# Designing a minibinder against RidA

How does a small protein grip a surface made largely of charged and polar side chains? This site on the bacterial enamine deaminase RidA offers only scattered nonpolar patches among them, and any polar group a binder buries needs a partner to replace the water it loses.

The target sequence: MPARDTVWPEKPHALYKLHGYSPSVRANGFLFVSGQVGAREDGTPPEDLGEEITLAFDNLAAILAAAGASFDDVVDVTIFAIDPDTVLPLAIEQFALRFGDGPRPAITVPGTTWLSGFRFEIKAIVSLPQGAA

The starting 77-residue minibinder: QEHSEFSEYLASLSPAERRKQVRRLLKEVFSEPISQEEQRALSNAIIAIYRRVQGLPAPPVSPENLKKINELYRKSQ

Computed backbone of the complex, before any changes:
């Protein structure tokens, strides 16, 4: 079996190695990105919810950049939220700032009770420019 | 005292154009040859500026980050 074709951001936060998972994997013209949380380099979240959500999107952006992709290449998003009434207004604002006002990716937003001490997580599937054929 | 050229520019725009310009500048941050820590600091500052222009609560932006944002904004023109 060929090894998984992983893509790592330039300076990955501690959680990938600590918990033994890849930031993302390329397969069949797609990039499957692990759910991104607002983890600082040491794996901890900011106190401020707005900053935590911004950081989660920036962690996603770092993986996209490492893969030669951007938010424009994302085709499917799953957003997990603790306390969606509080989290979603900020997440919706950030989503618009990152994905723009044109056609959006497919989106699912389940509520959840636990995200390892985080309040927001975003998982993405990307159609890679050269592999999109 | 560092002024926010980007803030004044955003204030002159419609809400839809504000989002477009913020999105463009956020893309520029991740094209810069700077540390991830600096990228995150600038992203937070850009979003704070945007929120303040929208009349929403936002933390203050340091003069250093304002200067960097103004430089990125000028470069992206």
């Amino acid at each position: 079996m060929p090894a998984r074709d992983t893509v790592w951001p330039e300076k990955p936060h501690a959680l990938y190695k600590l918990h033994g998972y890849s930031p993302s994997v390329r397969a069949n013209g797609f990039l499957f990105v692990s759910g991104q949380v607002g983890a600082r380099e040491d794996g901890t979240p900011p106190e401020d919810l707005g900053e935590e959500i911004t950081l989660a999107f920036d962690n996603l952006a770092a993986i996209l950049a490492a893969a030669g992709a951007s938010f424009d290449d994302v085709v499917d998003v799953t957003i997990f939220a603790i306390d969606p009434d509080t989290v979603l207004p900020l997440a919706i604002e950030q989503f618009a700032l990152r994905f723009g006002d044109g056609p959006r990716p497919a989106i699912t937003v389940p509520g959840t009770t636990w995200l390892s001490g985080f309040r927001f997580e975003i998982k993405a599937i990307v159609s890679l420019p050269q592999g999109a054929a | 005292q560092e002024h926010s050229e980007f803030s004044e520019y955003l204030a002159s725009l419609s809400p839809a154009e504000r989002r477009k310009q913020v999105r463009r500048l956020l893309k520029e941050v991740f094209s810069e040859p700077i540390s991830q820590e600096e990228q995150r600091a600038l992203s937070n500052a850009i979003i704070a500026i945007y929120r303040r222009v929208q009349g929403l609560p936002a933390p203050p932006v340091s003069p250093e980050n304002l200067k960097k944002i103004n430089e990125l904004y000028r470069k992206s023109q």

All structures and outcomes here are computed predictions, untested by experiment. Each step is compared with the working design, the best so far, and its replacements carry forward only where stated.

## Helices 2 and 3 against the target's helices

Is R19K/Y50L an improvement or a regression in binding? A large predicted regression. Binder R19 and Y50 both rest on target L97, and R19 forms a salt bridge with target D101. Lysine keeps the charge, while leucine gives up the aromatic ring. The variant cannot be placed reliably on the target, so neither replacement can be singled out.

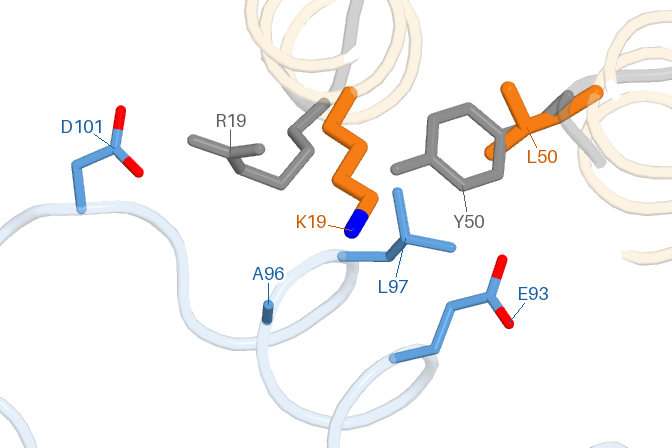
R19K/Y50L near target E93, L97 and D101, with old side chains gray, new ones orange and target residues blue. In every panel, a dashed line is a polar contact in that particular model; the text goes by what most predictions agree on, which may be fewer bonds.

Does R19K/R23S damage the interface? Yes, predicted binding suffers. Binder R23 pairs with target D72, lies along target L97 through G100, and hydrogen-bonds to the backbone of target R98. Serine is probably too short for that work, although the new contacts are uncertain and R19K may contribute.

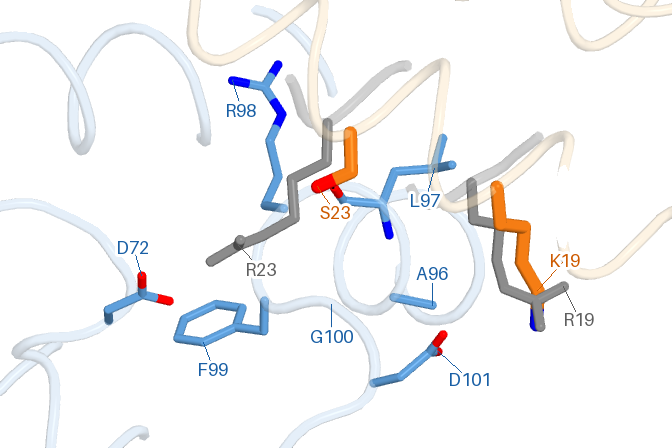
R19K/R23S near target D72, L97, R98 and D101.

Can F30H/I47K out-bind the working design? No, it is predicted to fall far short. Binder F30 covers target D58 and A61, while binder I47 grazes target T54, Q94 and L97. Both replacements add polarity, which may be costly to bury, but no dependable arrangement emerges to confirm this.

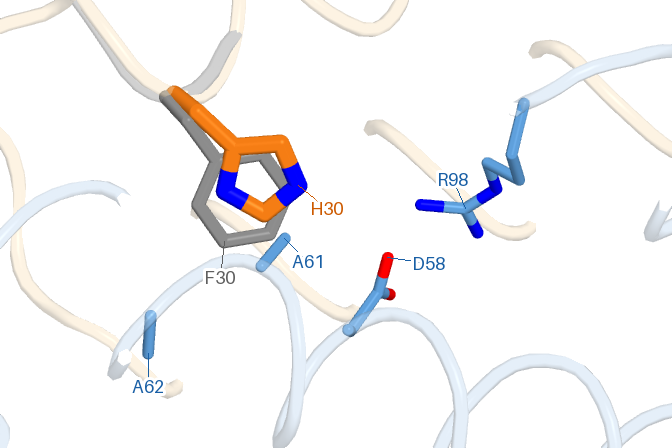
F30H overlaid on the earlier pose, near target D58, A61 and A62.

Does L26Q/Q54R strengthen, weaken or preserve binding? It weakens it greatly, by the computed estimate. Binder L26 leans on target R98, whereas binder Q54 has no lasting contact. The variant's position is unresolved. Putting an amide at a nonpolar contact is a plausible cause, though the added arginine could also matter.

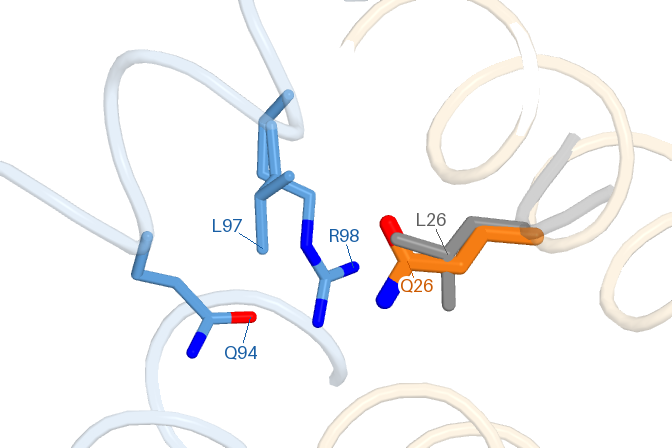
L26Q overlaid on the earlier pose, near target Q94, L97 and R98.

## The binder's loop and its flanking helices

Gain, loss or no change from I34G? Essentially no predicted change. Binder I34 has no consistent partner, while G34 makes a backbone hydrogen bond to target K11. Binder Q36 also gains contact with target E41, but binder K27 loses its salt bridge to target D72. These shifts may cancel, and the working design stands.

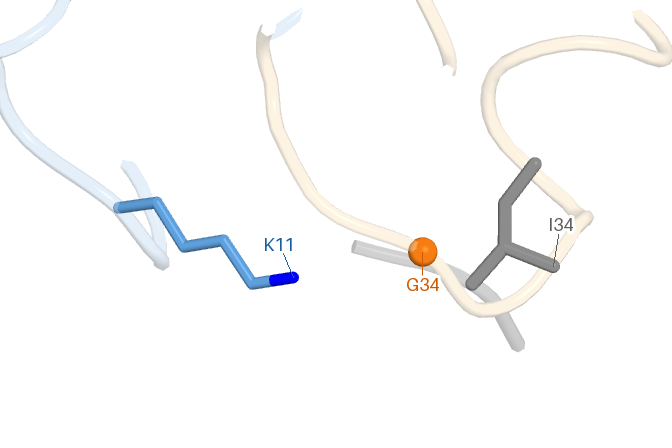
I34G beside target K11.

For binding, is F30M/S43H an improvement or a regression? A severe regression, as modelled. The pair removes the ring lying on target D58 and A61, along with the serine that hydrogen-bonds to that same aspartate. Histidine may be too bulky there, but the new geometry is too uncertain to tell.

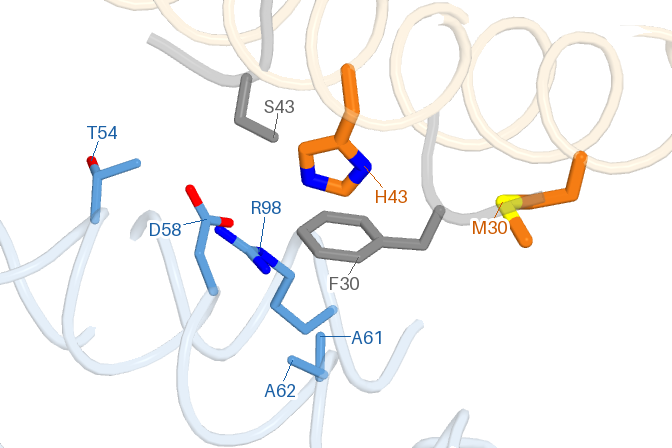
F30M/S43H near target T54, D58 and A61.

Does V22Y/R40I harm the interface? Yes, binding is expected to suffer badly. Binder V22 touches target L97, and binder R40 touches target L55. Tyrosine might crowd the first contact, and isoleucine removes polarity at the second. Without a trustworthy placement, both explanations remain open.

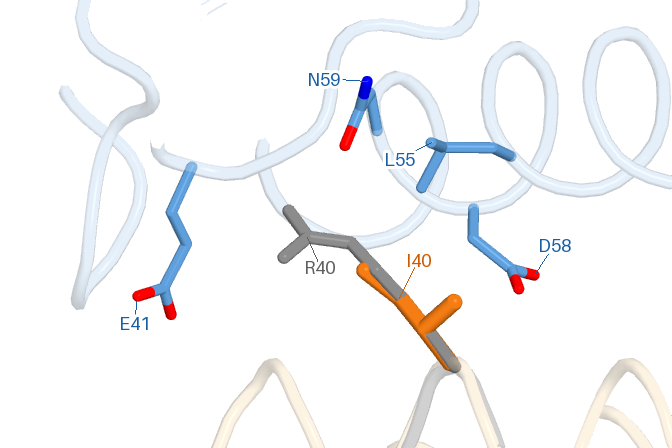
R40I overlaid on the earlier pose, near target L55, D58 and N59.

Can I34G/Q36M out-bind the working design? Yes, it is predicted to. G34 again bonds through its backbone to target K11. Where binder Q36 meets only that lysine, methionine also reaches target R40 and E41, although binder E37 now sits near the like-charged target E41. Since I34G alone ties, the flexible, nonpolar methionine probably makes the difference, at least alongside glycine. Both replacements carry forward.

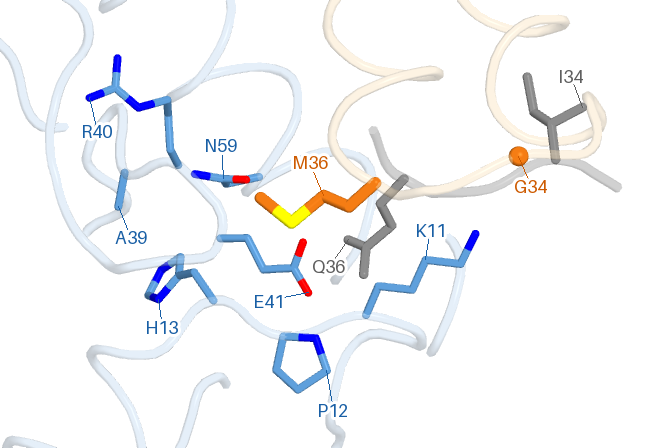
I34G/Q36M near target K11, R40 and E41.

Would R19K/E37A strengthen, weaken or preserve binding? Weaken it, by this prediction. Binder K19 keeps the contact with target L97 and makes a salt bridge to target D101 that R19 currently lacks. Binder A37 only brushes target E41, removing the close pairing of negative charges. Both changes look helpful, so the contacts do not explain the loss.

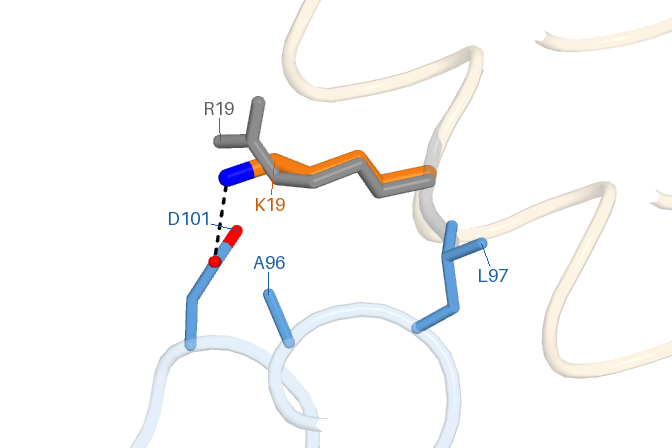
R19K near target A96, L97 and D101.

Gain, loss or no change from V22M/M36W? A large predicted loss. Binder V22 sits against target L97, and binder M36 against target K11, R40 and E41. Both side chains grow and may no longer fit, though the variant has no reliable bound structure to show it.

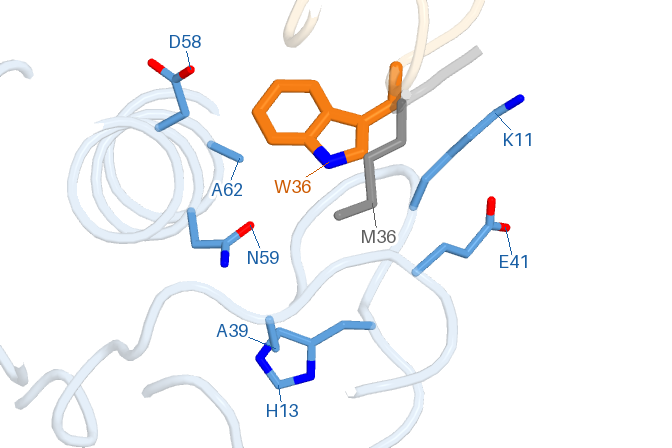
M36W near target K11, E41, D58 and A62.

Does R23F/G34D mark an improvement or a regression? A steep regression in computed binding. Phenylalanine cannot reproduce binder R23's salt bridge to target D72 or its hydrogen bond to target R98. Aspartate may also restrict the loop backbone that meets target K11. The new contacts are unresolved, and either replacement could be responsible.

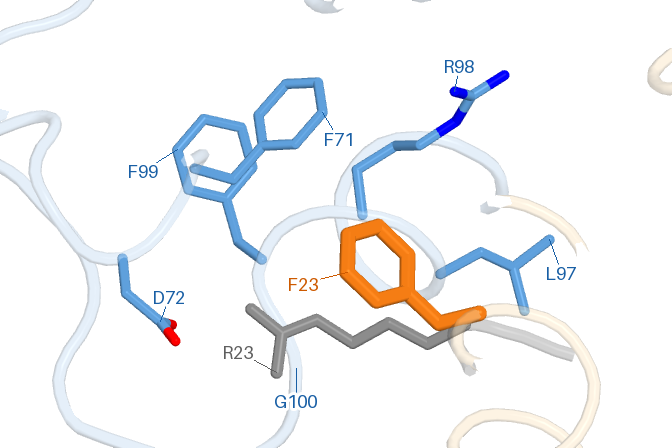
R23F overlaid on the earlier pose, near target D72 and L97 through G100.

## Around target D58, Q94 and R98

Does F30L/I47T damage the interface? No, predicted binding benefits. Binder L30 keeps phenylalanine's contacts with target A61 and A62 but leaves target D58. Binder T47 trades isoleucine's packing against target T54 for a hydrogen bond to target Q94, while binder N44 loses its hydrogen bond to target T54. The pair appears to match nonpolar and polar partners better, and both replacements carry forward.

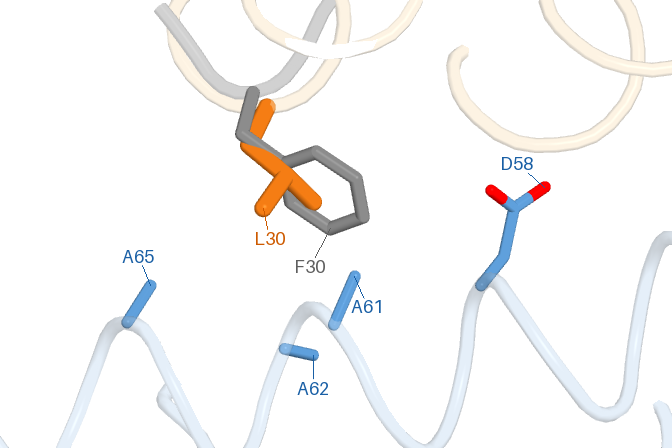
F30L near target D58, A61, A62 and A65.

Can R19K/L26Q bind better than the working design? No, it falls far short in the prediction. Binder R19 contacts target L97 and D101, and binder L26 lies against target R98, but the variant finds no convincing placement. L26Q has now featured in two large losses, which suggests that leucine matters without isolating its effect.

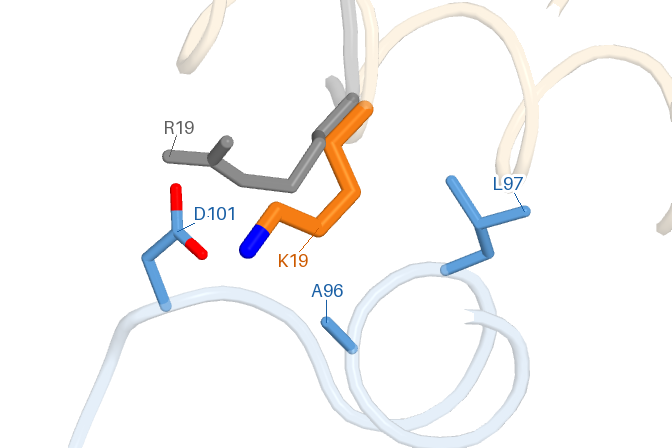
R19K overlaid on the earlier pose, near target L97 and D101.

Does L30F strengthen, weaken or preserve binding? It weakens it sharply, as computed. The restored ring touches target D58 and A61, where leucine touches target A61 and A62. This lone replacement shows that leucine is favored with binder T47 present, perhaps because it fits the alanine patch without crowding the aspartate.

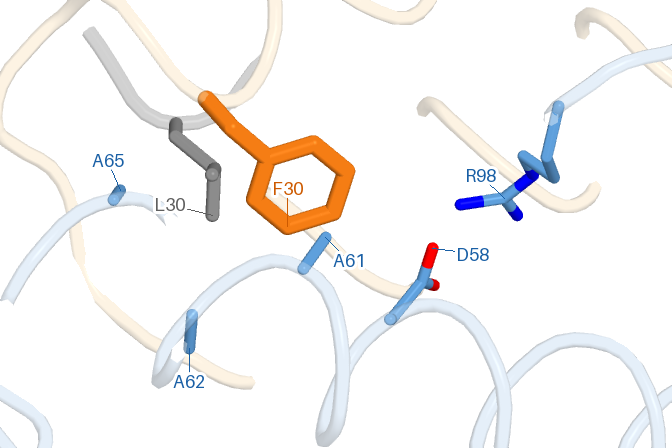
L30F near target D58, A61, A62 and R98.

Gain, loss or no change from L26M/E37V? A heavy predicted loss. Binder M26 still meets target R98. Binder E37, despite its charge, rests against target E41 and hydrogen-bonds to its backbone, whereas valine scarcely reaches it. Binder K27 regains its bridge to target D72, but binder L30, G34 and M36 lose contacts with target A62, K11 and R40, respectively. The glutamate may help hold this region in place, though L26M could share the blame.

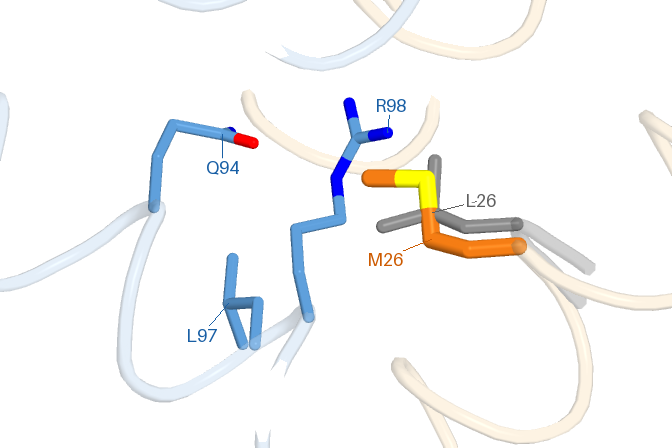
L26M near target Q94, L97 and R98.

Is R40S an improvement or a regression in binding? A large predicted improvement. Like the arginine, binder S40 touches target L55 and D58, but its hydrogen bond goes to target D58 instead of N59. Binder M36 moves from target R40 and E41 to target D58, binder L26 gains target L97, and binder E37 gains target R40. A small polar side chain may let the surfaces settle together more closely. The replacement is kept.

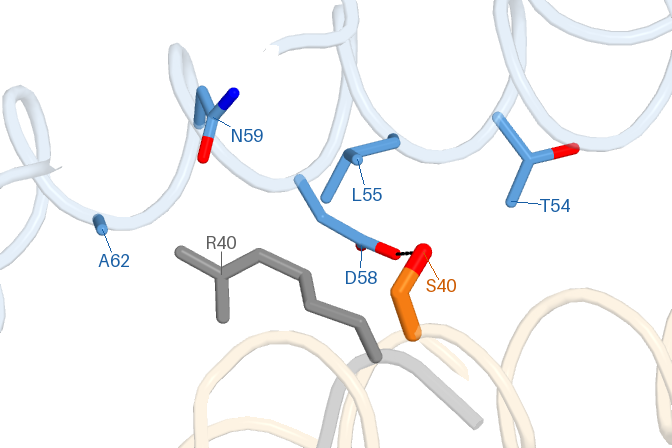
R40S near target L55, D58 and N59.

## The whole interface

The best design carries F30L/I34G/Q36M/R40S/I47T. Its interface is modelled with confidence, and it is predicted to bind far better than the start.

Its sequence: QEHSEFSEYLASLSPAERRKQVRRLLKEVLSEPGSMEEQSALSNAITAIYRRVQGLPAPPVSPENLKKINELYRKSQ

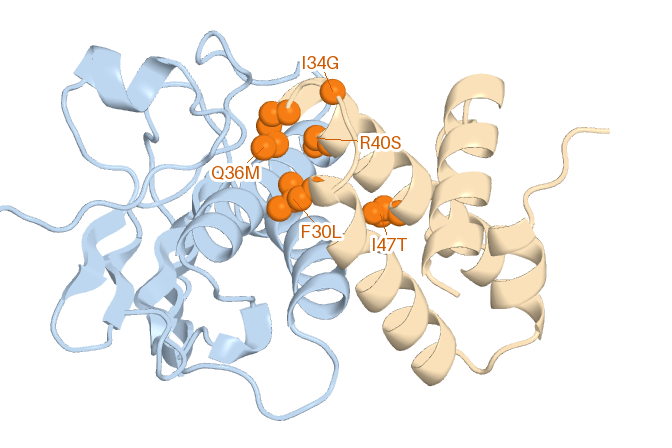
The final complex, with the target pale blue, the binder pale orange and side chains that differ from the start as orange spheres.

The predictions favor compact side chains around target D58: leucine at binder position 30 for the neighboring alanines, and serines at 40 and 43 to hydrogen-bond with the aspartate. L30 and S40 have the clearest support. Binder G34 with a flexible M36 is also favored, as is T47 facing target Q94, though the threonine's own contribution is never isolated.

The rest of the modelled interface relies on retained residues. Binder V22, L26 and Y50 supply nonpolar surface around target L97. Binder arginines 19, 23 and 51 pair with target D101, D72 and E93, while binder E37 and N44 hydrogen-bond to target E41 and T54.

The predictions argue against restoring phenylalanine at binder position 30 or arginine at 40. More tentatively, since the evidence comes from paired replacements, they disfavor losing binder R23 or E37, making position 26 polar, placing lysine at 47, or putting bulky rings at 22, 36 or 43.